# Reading an acid-and-alanine patch: antibody substitutions against a putative pterin-4-alpha-carbinolamine dehydratase

The chemical problem here is a mixed surface. The target, a putative pterin-4-alpha-carbinolamine dehydratase from Alcaligenaceae, offers an antibody small greasy helix residues set among acids, with a strand edge and a flexible N-terminal stretch nearby. A binder has to fill shallow hydrophobic ground without stranding the charges around it. Every structure and every binding result discussed below is computed; none has been measured.

Target sequence: MTILTLDALRAAYSLPQEGGKALGDAAIAEQLSVLPAWSYTDGAIRREYKFNDYYETIAFVNAIAWIIHREDHHPDLTVSYNRVGVAFNTHSVNGISINDFIAAAKLDMVFDR

Starting antibody Fv, heavy then light chain: VH: QVQLVQSGAEVKKPGSSVKVSCKASGGTSGNFIASWVRQAPGQGLEWMGWIFFNSGKTNYAQKFQGRVIITADESSNTAYMELNSLKSEDTAVYYCAKLLAYPINSRGTYKLLPFSIWGQGTMVTVSS VL: DIVLTQTPLSLPVSLGDQASISCRSSQSLLDSKGNNYLHWYLQKPGQSPKLLIYKASDRYSGVPDRFSGSGSGTDFTLKISRVEAEDLGVYFCSQTVPDQPITFGAGTKLELK

Backbone model:
Amino acid sequence: MTILTLDALRAAYSLPQEGGKALGDAAIAEQLSVLPAWSYTDGAIRREYKFNDYYETIAFVNAIAWIIHREDHHPDLTVSYNRVGVAFNTHSVNGISINDFIAAAKLDMVFDR
Amino acid sequence: QVQLVQSGAEVKKPGSSVKVSCKASGGTSGNFIASWVRQAPGQGLEWMGWIFFNSGKTNYAQKFQGRVIITADESSNTAYMELNSLKSEDTAVYYCAKLLAYPINSRGTYKLLPFSIWGQGTMVTVSS
Amino acid sequence: DIVLTQTPLSLPVSLGDQASISCRSSQSLLDSKGNNYLHWYLQKPGQSPKLLIYKASDRYSGVPDRFSGSGSGTDFTLKISRVEAEDLGVYFCSQTVPDQPITFGAGTKLELK
Repeated sequence: MTILTLDALRAAYSLPQEGGKALGDAAIAEQLSVLPAWSYTDGAIRREYKFNDYYETIAFVNAIAWIIHREDHHPDLTVSYNRVGVAFNTHSVNGISINDFIAAAKLDMVFDR
Repeated sequence: QVQLVQSGAEVKKPGSSVKVSCKASGGTSGNFIASWVRQAPGQGLEWMGWIFFNSGKTNYAQKFQGRVIITADESSNTAYMELNSLKSEDTAVYYCAKLLAYPINSRGTYKLLPFSIWGQGTMVTVSS
Repeated sequence: DIVLTQTPLSLPVSLGDQASISCRSSQSLLDSKGNNYLHWYLQKPGQSPKLLIYKASDRYSGVPDRFSGSGSGTDFTLKISRVEAEDLGVYFCSQTVPDQPITFGAGTKLELK
């Protein structure tokens, strides 16, 4: 399977995955190579974002909420004083889909600005 | 699609060294692990070592420890394997291969998977 | 080092036959989460190896479904349901158990009778 570049992920839109199949570990490893801050464990791709204070942390959460709403693809979030933990998977395939990588790439855009 | 293109065939004398290059193309970034595997004529495959591109961390098979040096130039997406003190028994096709892996945490722990893509091979002949 | 023993070393077939190749490991390749770090490659004449099966049973992208892998722990099997001319060559098993040197089986040559 051809992996999407980081730019392609950022430009893509999440599509419904009902009736599809989860990505295998080889495909996950290949696609994850363009998202070096992300890891794969316990059935999800994951990243922890770090900030200087609580205001920046909550501002990030608010900023990504809009992207999550537009993509209709919701992560598990863990919010602390200066950290946001994010975990994506795709429940309809009981695993990882390309939508998880699309969402991850878009969240990284918010953080890297 | 990652492609691995290796440098050309070499003929060497015993006691000399050889350095084989392996250039990755096709949009690879970040967590790229290059591995070197050789195959003597009519023989099986023998793993030599690997290098993690962005950290330079290496792992060598014990048989080659002290004779092999694996390096990477991240800016050119090129890995190198240098084998010193060549003997006739080192005559083989030398392959580079991408080792699939993914991080399981932010501390640099990886799960290793198989070799997904192999270079075309580089014949190294050692003869007196 | 983990030793992988393949049988048979040579397997003569007619086109259309089913073929079966065994790989036995000197130690278990199974992790605590149920993953088997055993992989299968095909090296066609004059070519570099190509990945067929990873984690004992998962087909790599683009591999025909006539290839299947099975087994767990120390005993593994690769099957080809109907051999085609393009399947001829040498089949290798390999292991990537964490913290172990990577090793290969000696190979099984699939050839015409």

Numbering runs sequentially along each chain as shown, so it is not Kabat or IMGT numbering.

In the starting model, heavy L100 in CDR-H3 lies against target A26 and E30, and heavy L113 against target D25. Heavy Y102 covers target A29 and Y40, while heavy P103 touches target L32 and S39 and pairs backbone to backbone with Y40. On the light chain, K33 and K55 form salt bridges with target D42 and D25. Light Y54 and Y60 both sit on target A26, with hydrogen bonds to the A26 backbone and to E30 respectively.

## 1. Heavy S29H, L100Y and I104Q

This variant makes three substitutions in the heavy chain. In the parent, L100 packs against target A26 and E30, S29 in CDR-H1 grazes target S33 and V34, and I104 grazes S39, Y40 and T41. The variant comes out far behind in the prediction, and the parent stays. The model finds no reliable placement for it, so there are no new contacts to read. One plausible factor is size: tyrosine is much bulkier than leucine where the parent meets a small alanine, though the three changes can't be separated.

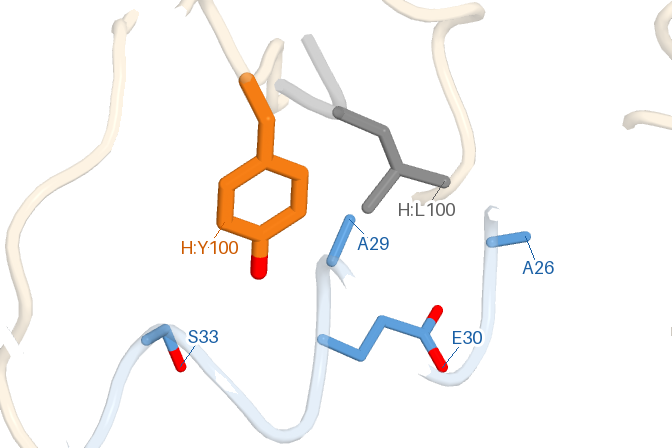
Close-up of heavy L100Y laid onto the parent's pose, with the old side chain gray, the new one orange and target residues A26, A29, E30 and S33 blue. Dashes in these pictures mark polar contacts in a single prediction; the text counts only contacts that most of the models share.

## 2. Heavy N31I and Y110W

Heavy N31, in CDR-H1, makes only slight contact with target S33 and P36. Heavy Y110, in CDR-H3, has no steady target contact. With both substitutions the variant comes out ahead in the prediction and becomes the parent. I31 now packs on S33 and P36 and forms a backbone-to-backbone hydrogen bond with S33; W110 still touches nothing on the target, and heavy P103 loses its contact with L32. A greasy side chain plausibly suits the proline better than a polar asparagine does, but W110 could contribute indirectly.

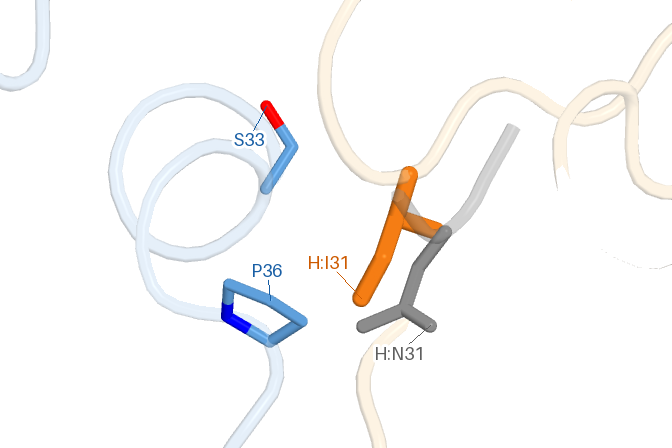
Close-up of heavy N31I beside target S33 and P36.

## 3. Heavy Y102L and light K55N

Heavy Y102 packs on target A29 and Y40, and light K55, in CDR-L2, holds a salt bridge with target D25. Replacing both puts the variant far behind the parent in the prediction, so the parent is kept. No dependable pose emerges. Asparagine has no charge with which to answer D25, and leucine lacks tyrosine's ring and hydroxyl; either loss may matter, and this pairing doesn't say which.

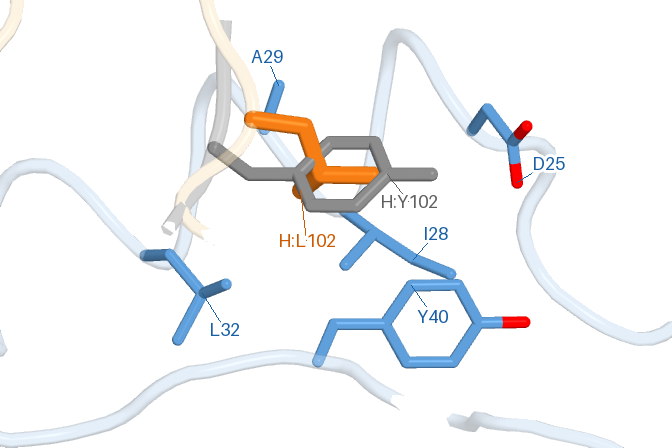
Close-up of heavy Y102L with target D25, I28, A29, L32 and Y40.

## 4. Heavy L100P and light Y54N

Here heavy L100, packed on target A26 and E30, becomes proline, while light Y54 becomes asparagine. Y54 is a framework residue that packs on target D25 and A26 and whose side chain hydrogen-bonds to the A26 backbone. The prediction places this variant far behind, and the parent stands. Again the modelled complex is too uncertain to yield contacts. Both new side chains are smaller than the ones they replace, so a loss of buried surface is a reasonable guess.

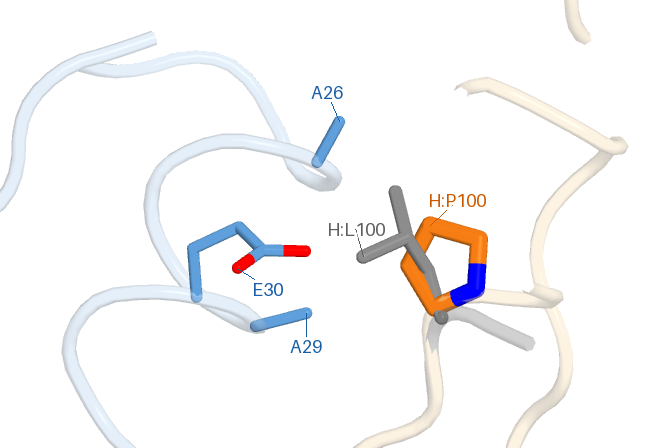
Close-up of heavy L100P with target A26, A29 and E30.

## 5. Heavy G30I, I31M and L100I

Three heavy substitutions come together. G30 barely meets target S33, I31 packs on S33 and P36 with its backbone pairing to S33, and L100 packs on A26 and E30. The variant comes out behind in the prediction, and the parent is retained. I30 now packs on S33, and heavy T28 and F32 pick up contacts with the target's I3, T5 and S33. Against that, M31 loses steady contact altogether and I100 keeps A26 but not E30. The gains apparently don't repay the losses, though no single substitution can be blamed.

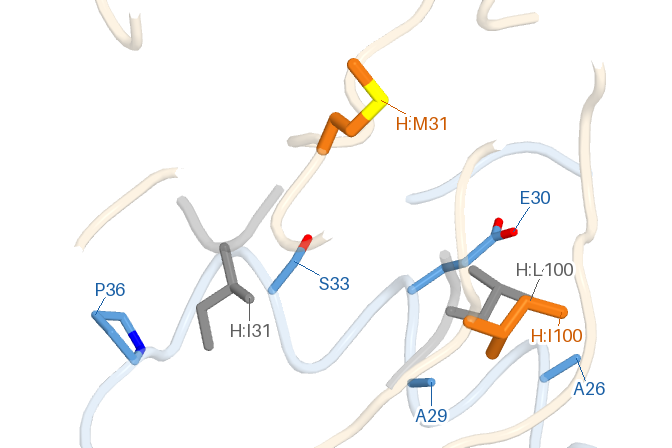
Close-up of heavy L100I and I31M with target A26, A29, E30, S33 and P36.

## 6. Heavy G30A and Y102S

G30 again has only a light touch on target S33, and Y102 packs on A29 and Y40. The variant with alanine and serine in their places falls far behind in the prediction, leaving the parent unchanged. The model offers no trustworthy pose. Serine is small and has no aromatic ring to cover A29 and Y40, which is a likely contributor, with the G30A change as a confounder.

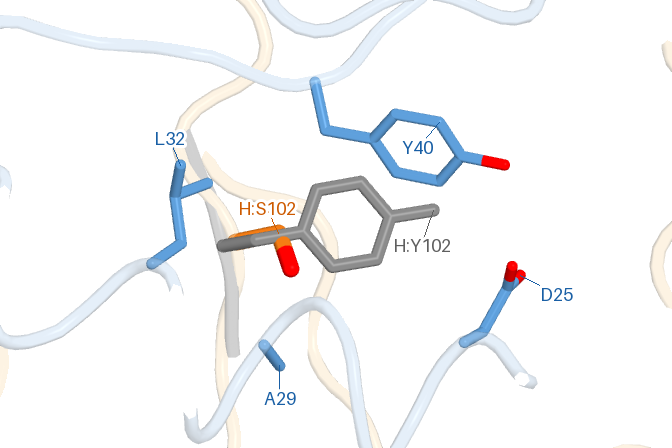
Close-up of heavy Y102S with target D25, A29, L32 and Y40.

## 7. Heavy L113T and light Y54R

Heavy L113 packs on target D25. Light Y54 packs on D25 and A26 and hydrogen-bonds through its side chain to the A26 backbone. Substituting both leaves the variant far behind in the prediction, and the parent carries on. No confident arrangement is found. Threonine is smaller and more polar than leucine, and arginine gives up tyrosine's aromatic ring; its positive charge near D25 is evidently not enough to rescue the pair.

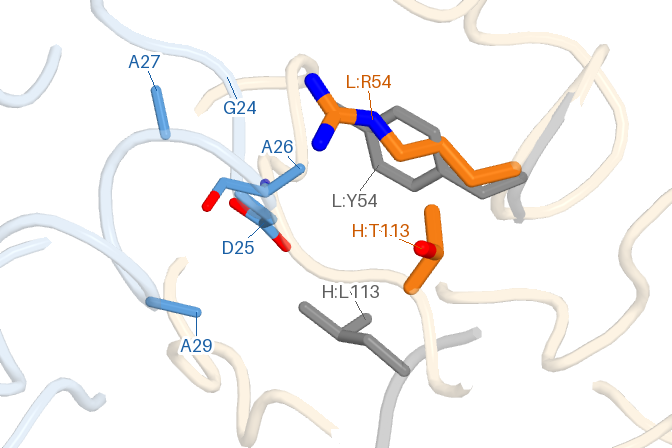
Close-up of light Y54R and heavy L113T laid onto the parent's pose, with target G24, D25, A26, A27 and A29.

## 8. Heavy Y102F and P103K

In the parent, Y102 packs on target A29 and Y40, while neighboring P103 packs on S39 and pairs backbone to backbone with Y40. The variant is predicted to fall far behind, so the parent remains. Yet the contacts look healthy: F102 still covers A29 and Y40, and K103 keeps both of its predecessor's interactions while adding a side-chain hydrogen bond to the P36 backbone. These contacts don't explain the result. The lost tyrosine hydroxyl is one suspect, the swap of a rigid proline for a flexible charged lysine another.

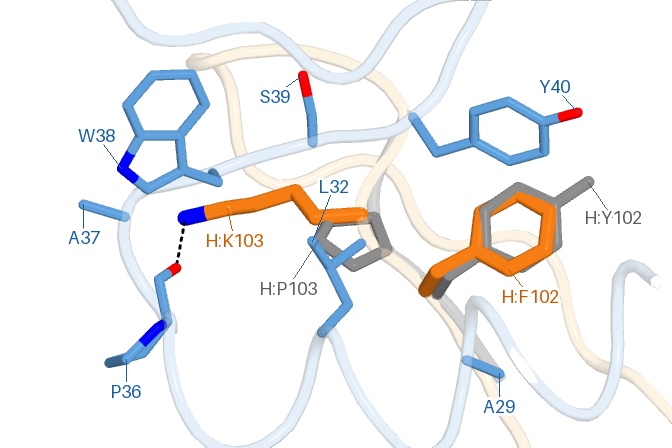
Close-up of heavy P103K and Y102F with target A29, L32, P36, A37, W38, S39 and Y40.

## 9. Heavy S29E and K111R

Neither starting residue, S29 in CDR-H1 nor K111 in CDR-H3, has steady contact with the target in the parent. Together the substitutions bring the variant out ahead in the prediction, and it becomes the new parent. E29 now packs on target T5, L6 and V34, and its side chain hydrogen-bonds to the L6 backbone. R111 remains off the target. The longer, polar glutamate probably helps by reaching the N-terminal stretch, although a quiet effect of R111 can't be excluded.

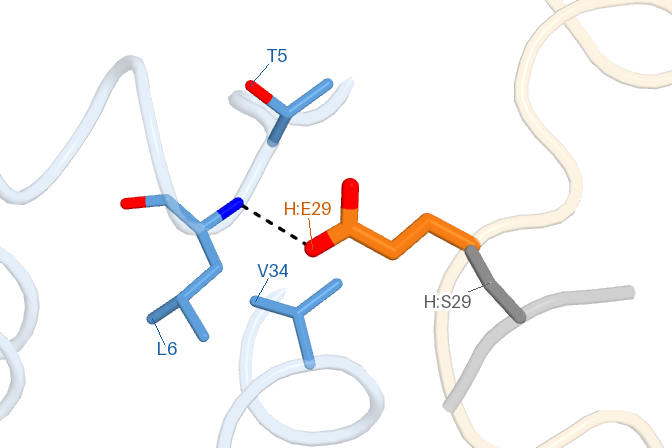
Close-up of heavy S29E with target T5, L6 and V34.

## 10. Heavy I104T and light D99G

Heavy I104 brushes past target S39, Y40 and T41, and light D99, in CDR-L3, has no steady target contact. The variant comes out behind in the prediction, and the parent holds. T104 brushes the same three residues, and G99 touches nothing. The contacts therefore give no explanation; threonine is less greasy than isoleucine, but that is only a hint.

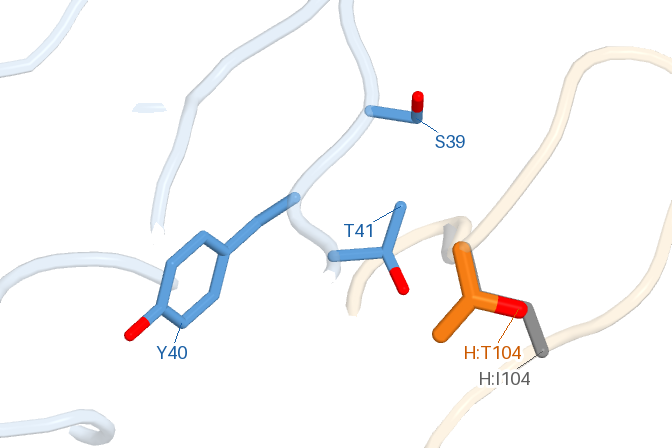
Close-up of heavy I104T with target S39, Y40 and T41.

## 11. Heavy E29Q and Y102L

E29 packs on target T5, L6 and V34 and hydrogen-bonds to the L6 backbone, while Y102 packs on A29 and Y40. With glutamine and leucine instead, the variant lands far behind in the prediction, and the parent stays in place. Q29 keeps only V34. L102 actually touches more residues, adding D25 and I28, and P103 regains L32, but light K33 loses its salt bridge with target D42. More greasy contact at 102 evidently doesn't make up for what is lost, whether that is tyrosine's chemistry, E29's hold or the salt bridge.

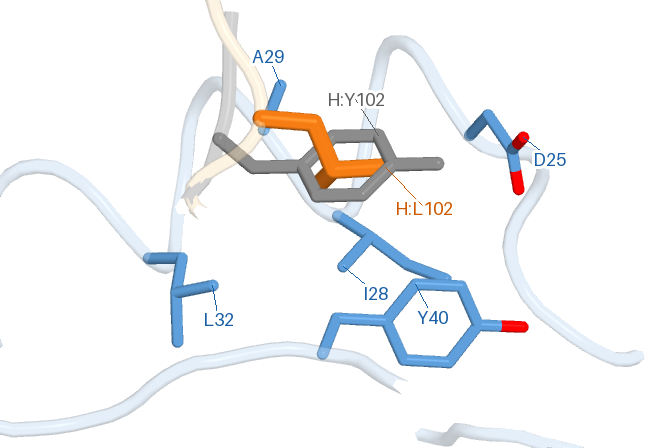
Close-up of heavy Y102L with target D25, I28, A29, L32 and Y40.

## 12. Heavy N105D, R107Q and P114A

All three positions lie in CDR-H3. N105 just reaches target S39; R107 and P114 have no steady contact. This variant comes out ahead in the prediction and takes over as the parent. The substituted residues touch the target no more than before. The shifts are in CDR-H1: T28 hydrogen-bonds to the I3 backbone and packs on T5, and E29 moves onto I3, giving up L6 and V34, while I31 loses its backbone pairing with S33. The contacts don't show why this mixture of gains and losses is favored, or which substitution matters.

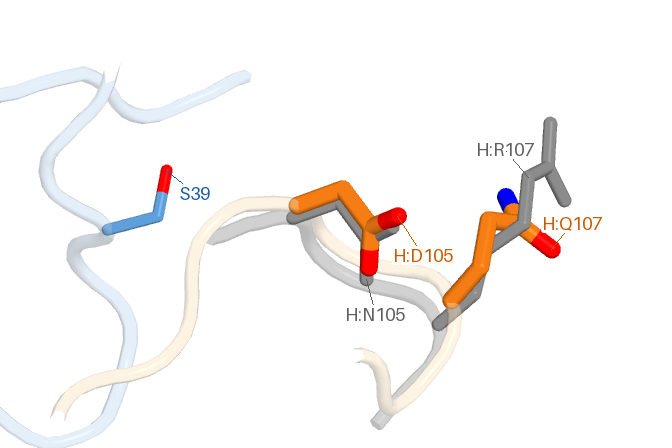
Close-up of heavy N105D and R107Q with target S39.

## 13. Heavy E29I, F32Q and L113R

E29 packs on target I3, F32 on L32 and S33, and L113 on D25. Changing all three sends the variant far behind in the prediction, and the parent is unchanged. The model doesn't commit to a pose. Glutamine is a polar replacement for an aromatic ring beside L32, a plausible weakness. Arginine opposite D25 has a suitable charge, but that doesn't save the combination.

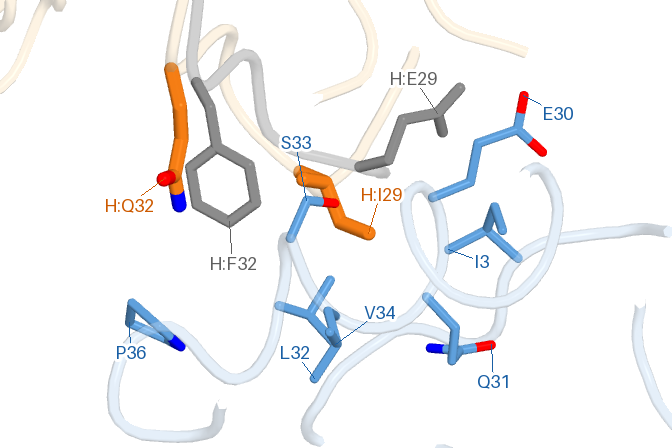
Close-up of heavy E29I and F32Q laid onto the parent's pose, with target I3, E30, Q31, L32, S33, V34 and P36.

## 14. Heavy F32R and light Y54F

F32 packs on target L32 and S33. Light Y54 packs on A26, with side-chain hydrogen bonds to the backbones of D25 and A26. This variant comes out level with the parent in the prediction, so the parent is not replaced. R32 keeps S33, loses L32 and gains a side-chain hydrogen bond to the A29 backbone. F54 still packs on A26 but, without a hydroxyl, loses its hydrogen bonds. Elsewhere E29 gains contact with E30, while light Y60 and S61 lose hydrogen bonds to E30 and the M1 backbone. Gains and losses seem roughly to cancel.

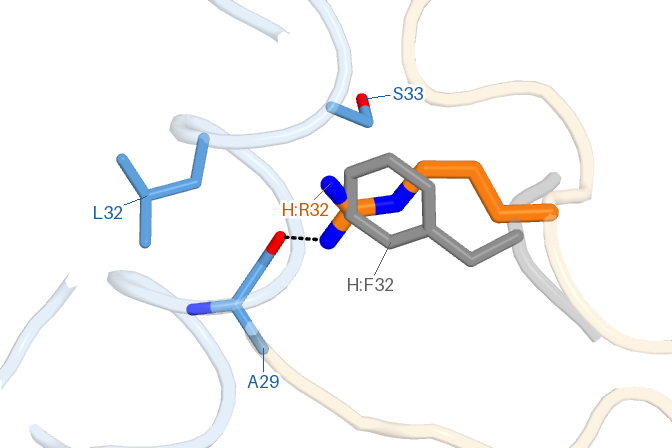
Close-up of heavy F32R with target A29, L32 and S33.

## 15. Heavy F32V and P103Y

F32 once more starts on target L32 and S33, and P103 on S39 with its backbone pairing to Y40. The variant comes out far behind in the prediction, and the parent survives. There is no reliable pose to inspect. Valine is much smaller than phenylalanine and may leave L32 poorly covered, while tyrosine is a bulky change from proline; the two effects are not separable.

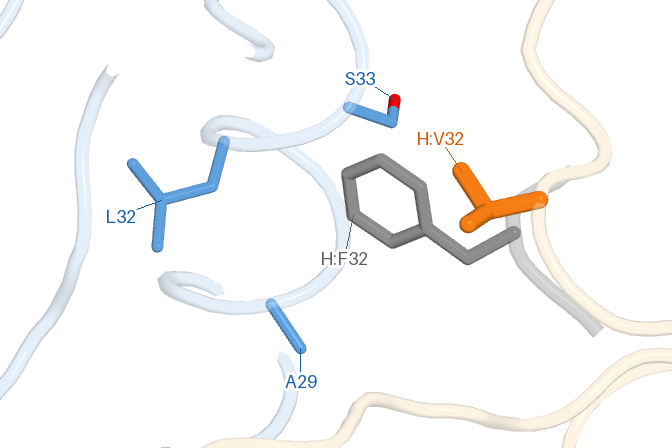
Close-up of heavy F32V laid onto the parent's pose, with target A29, L32 and S33.

## The final design

The overall best is the variant from trial 12, which carries N31I, Y110W, S29E, K111R, N105D, R107Q and P114A, all in the heavy chain. It is predicted to rank far ahead of the starting antibody.

Final sequence: VH: QVQLVQSGAEVKKPGSSVKVSCKASGGTEGIFIASWVRQAPGQGLEWMGWIFFNSGKTNYAQKFQGRVIITADESSNTAYMELNSLKSEDTAVYYCAKLLAYPIDSQGTWRLLAFSIWGQGTMVTVSS VL: DIVLTQTPLSLPVSLGDQASISCRSSQSLLDSKGNNYLHWYLQKPGQSPKLLIYKASDRYSGVPDRFSGSGSGTDFTLKISRVEAEDLGVYFCSQTVPDQPITFGAGTKLELK

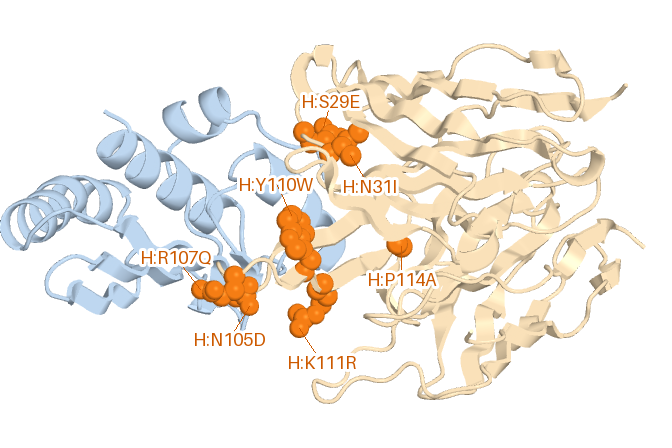
The whole final complex, with the target pale blue, the binder pale orange and the side chains that differ from the start as orange spheres.

## What this target wants from a binder

The predictions favor a greasy, mid-sized side chain at heavy 100, against target A26 and E30. Leucine is the best seen; tyrosine, proline and isoleucine all sit in variants that fall behind. Heavy 102 favors tyrosine over A29 and Y40, since leucine, serine and phenylalanine all appear in far weaker variants. Heavy 103 favors proline over lysine or tyrosine, and heavy 113 favors leucine over threonine or arginine. Every one of these comparisons includes other substitutions, so they are leanings, not proofs.

In CDR-H1, glutamate at heavy 29 looks useful for reaching the target's N-terminal stretch, and isoleucine at 31 for meeting S33 and P36. Heavy 32 is less strict: phenylalanine and arginine come out level in the one variant with arginine, while glutamine and valine appear only in poor combinations.

On the light chain, the acids call for positive charge: K55 faces D25 and K33 faces D42. K33 is never substituted, and K55N is seen only alongside Y102L. Light 54 favors an aromatic side chain over A26; phenylalanine is tolerated in its one variant, whereas asparagine and arginine come with large losses.

What to avoid, then, is trimming or bulking up the central CDR-H3 residues, removing the lysines that answer the acids, and trusting contact lists alone. Some variants keep or gain contacts and still fall behind, and changes with no direct contact accompany one of the improvements.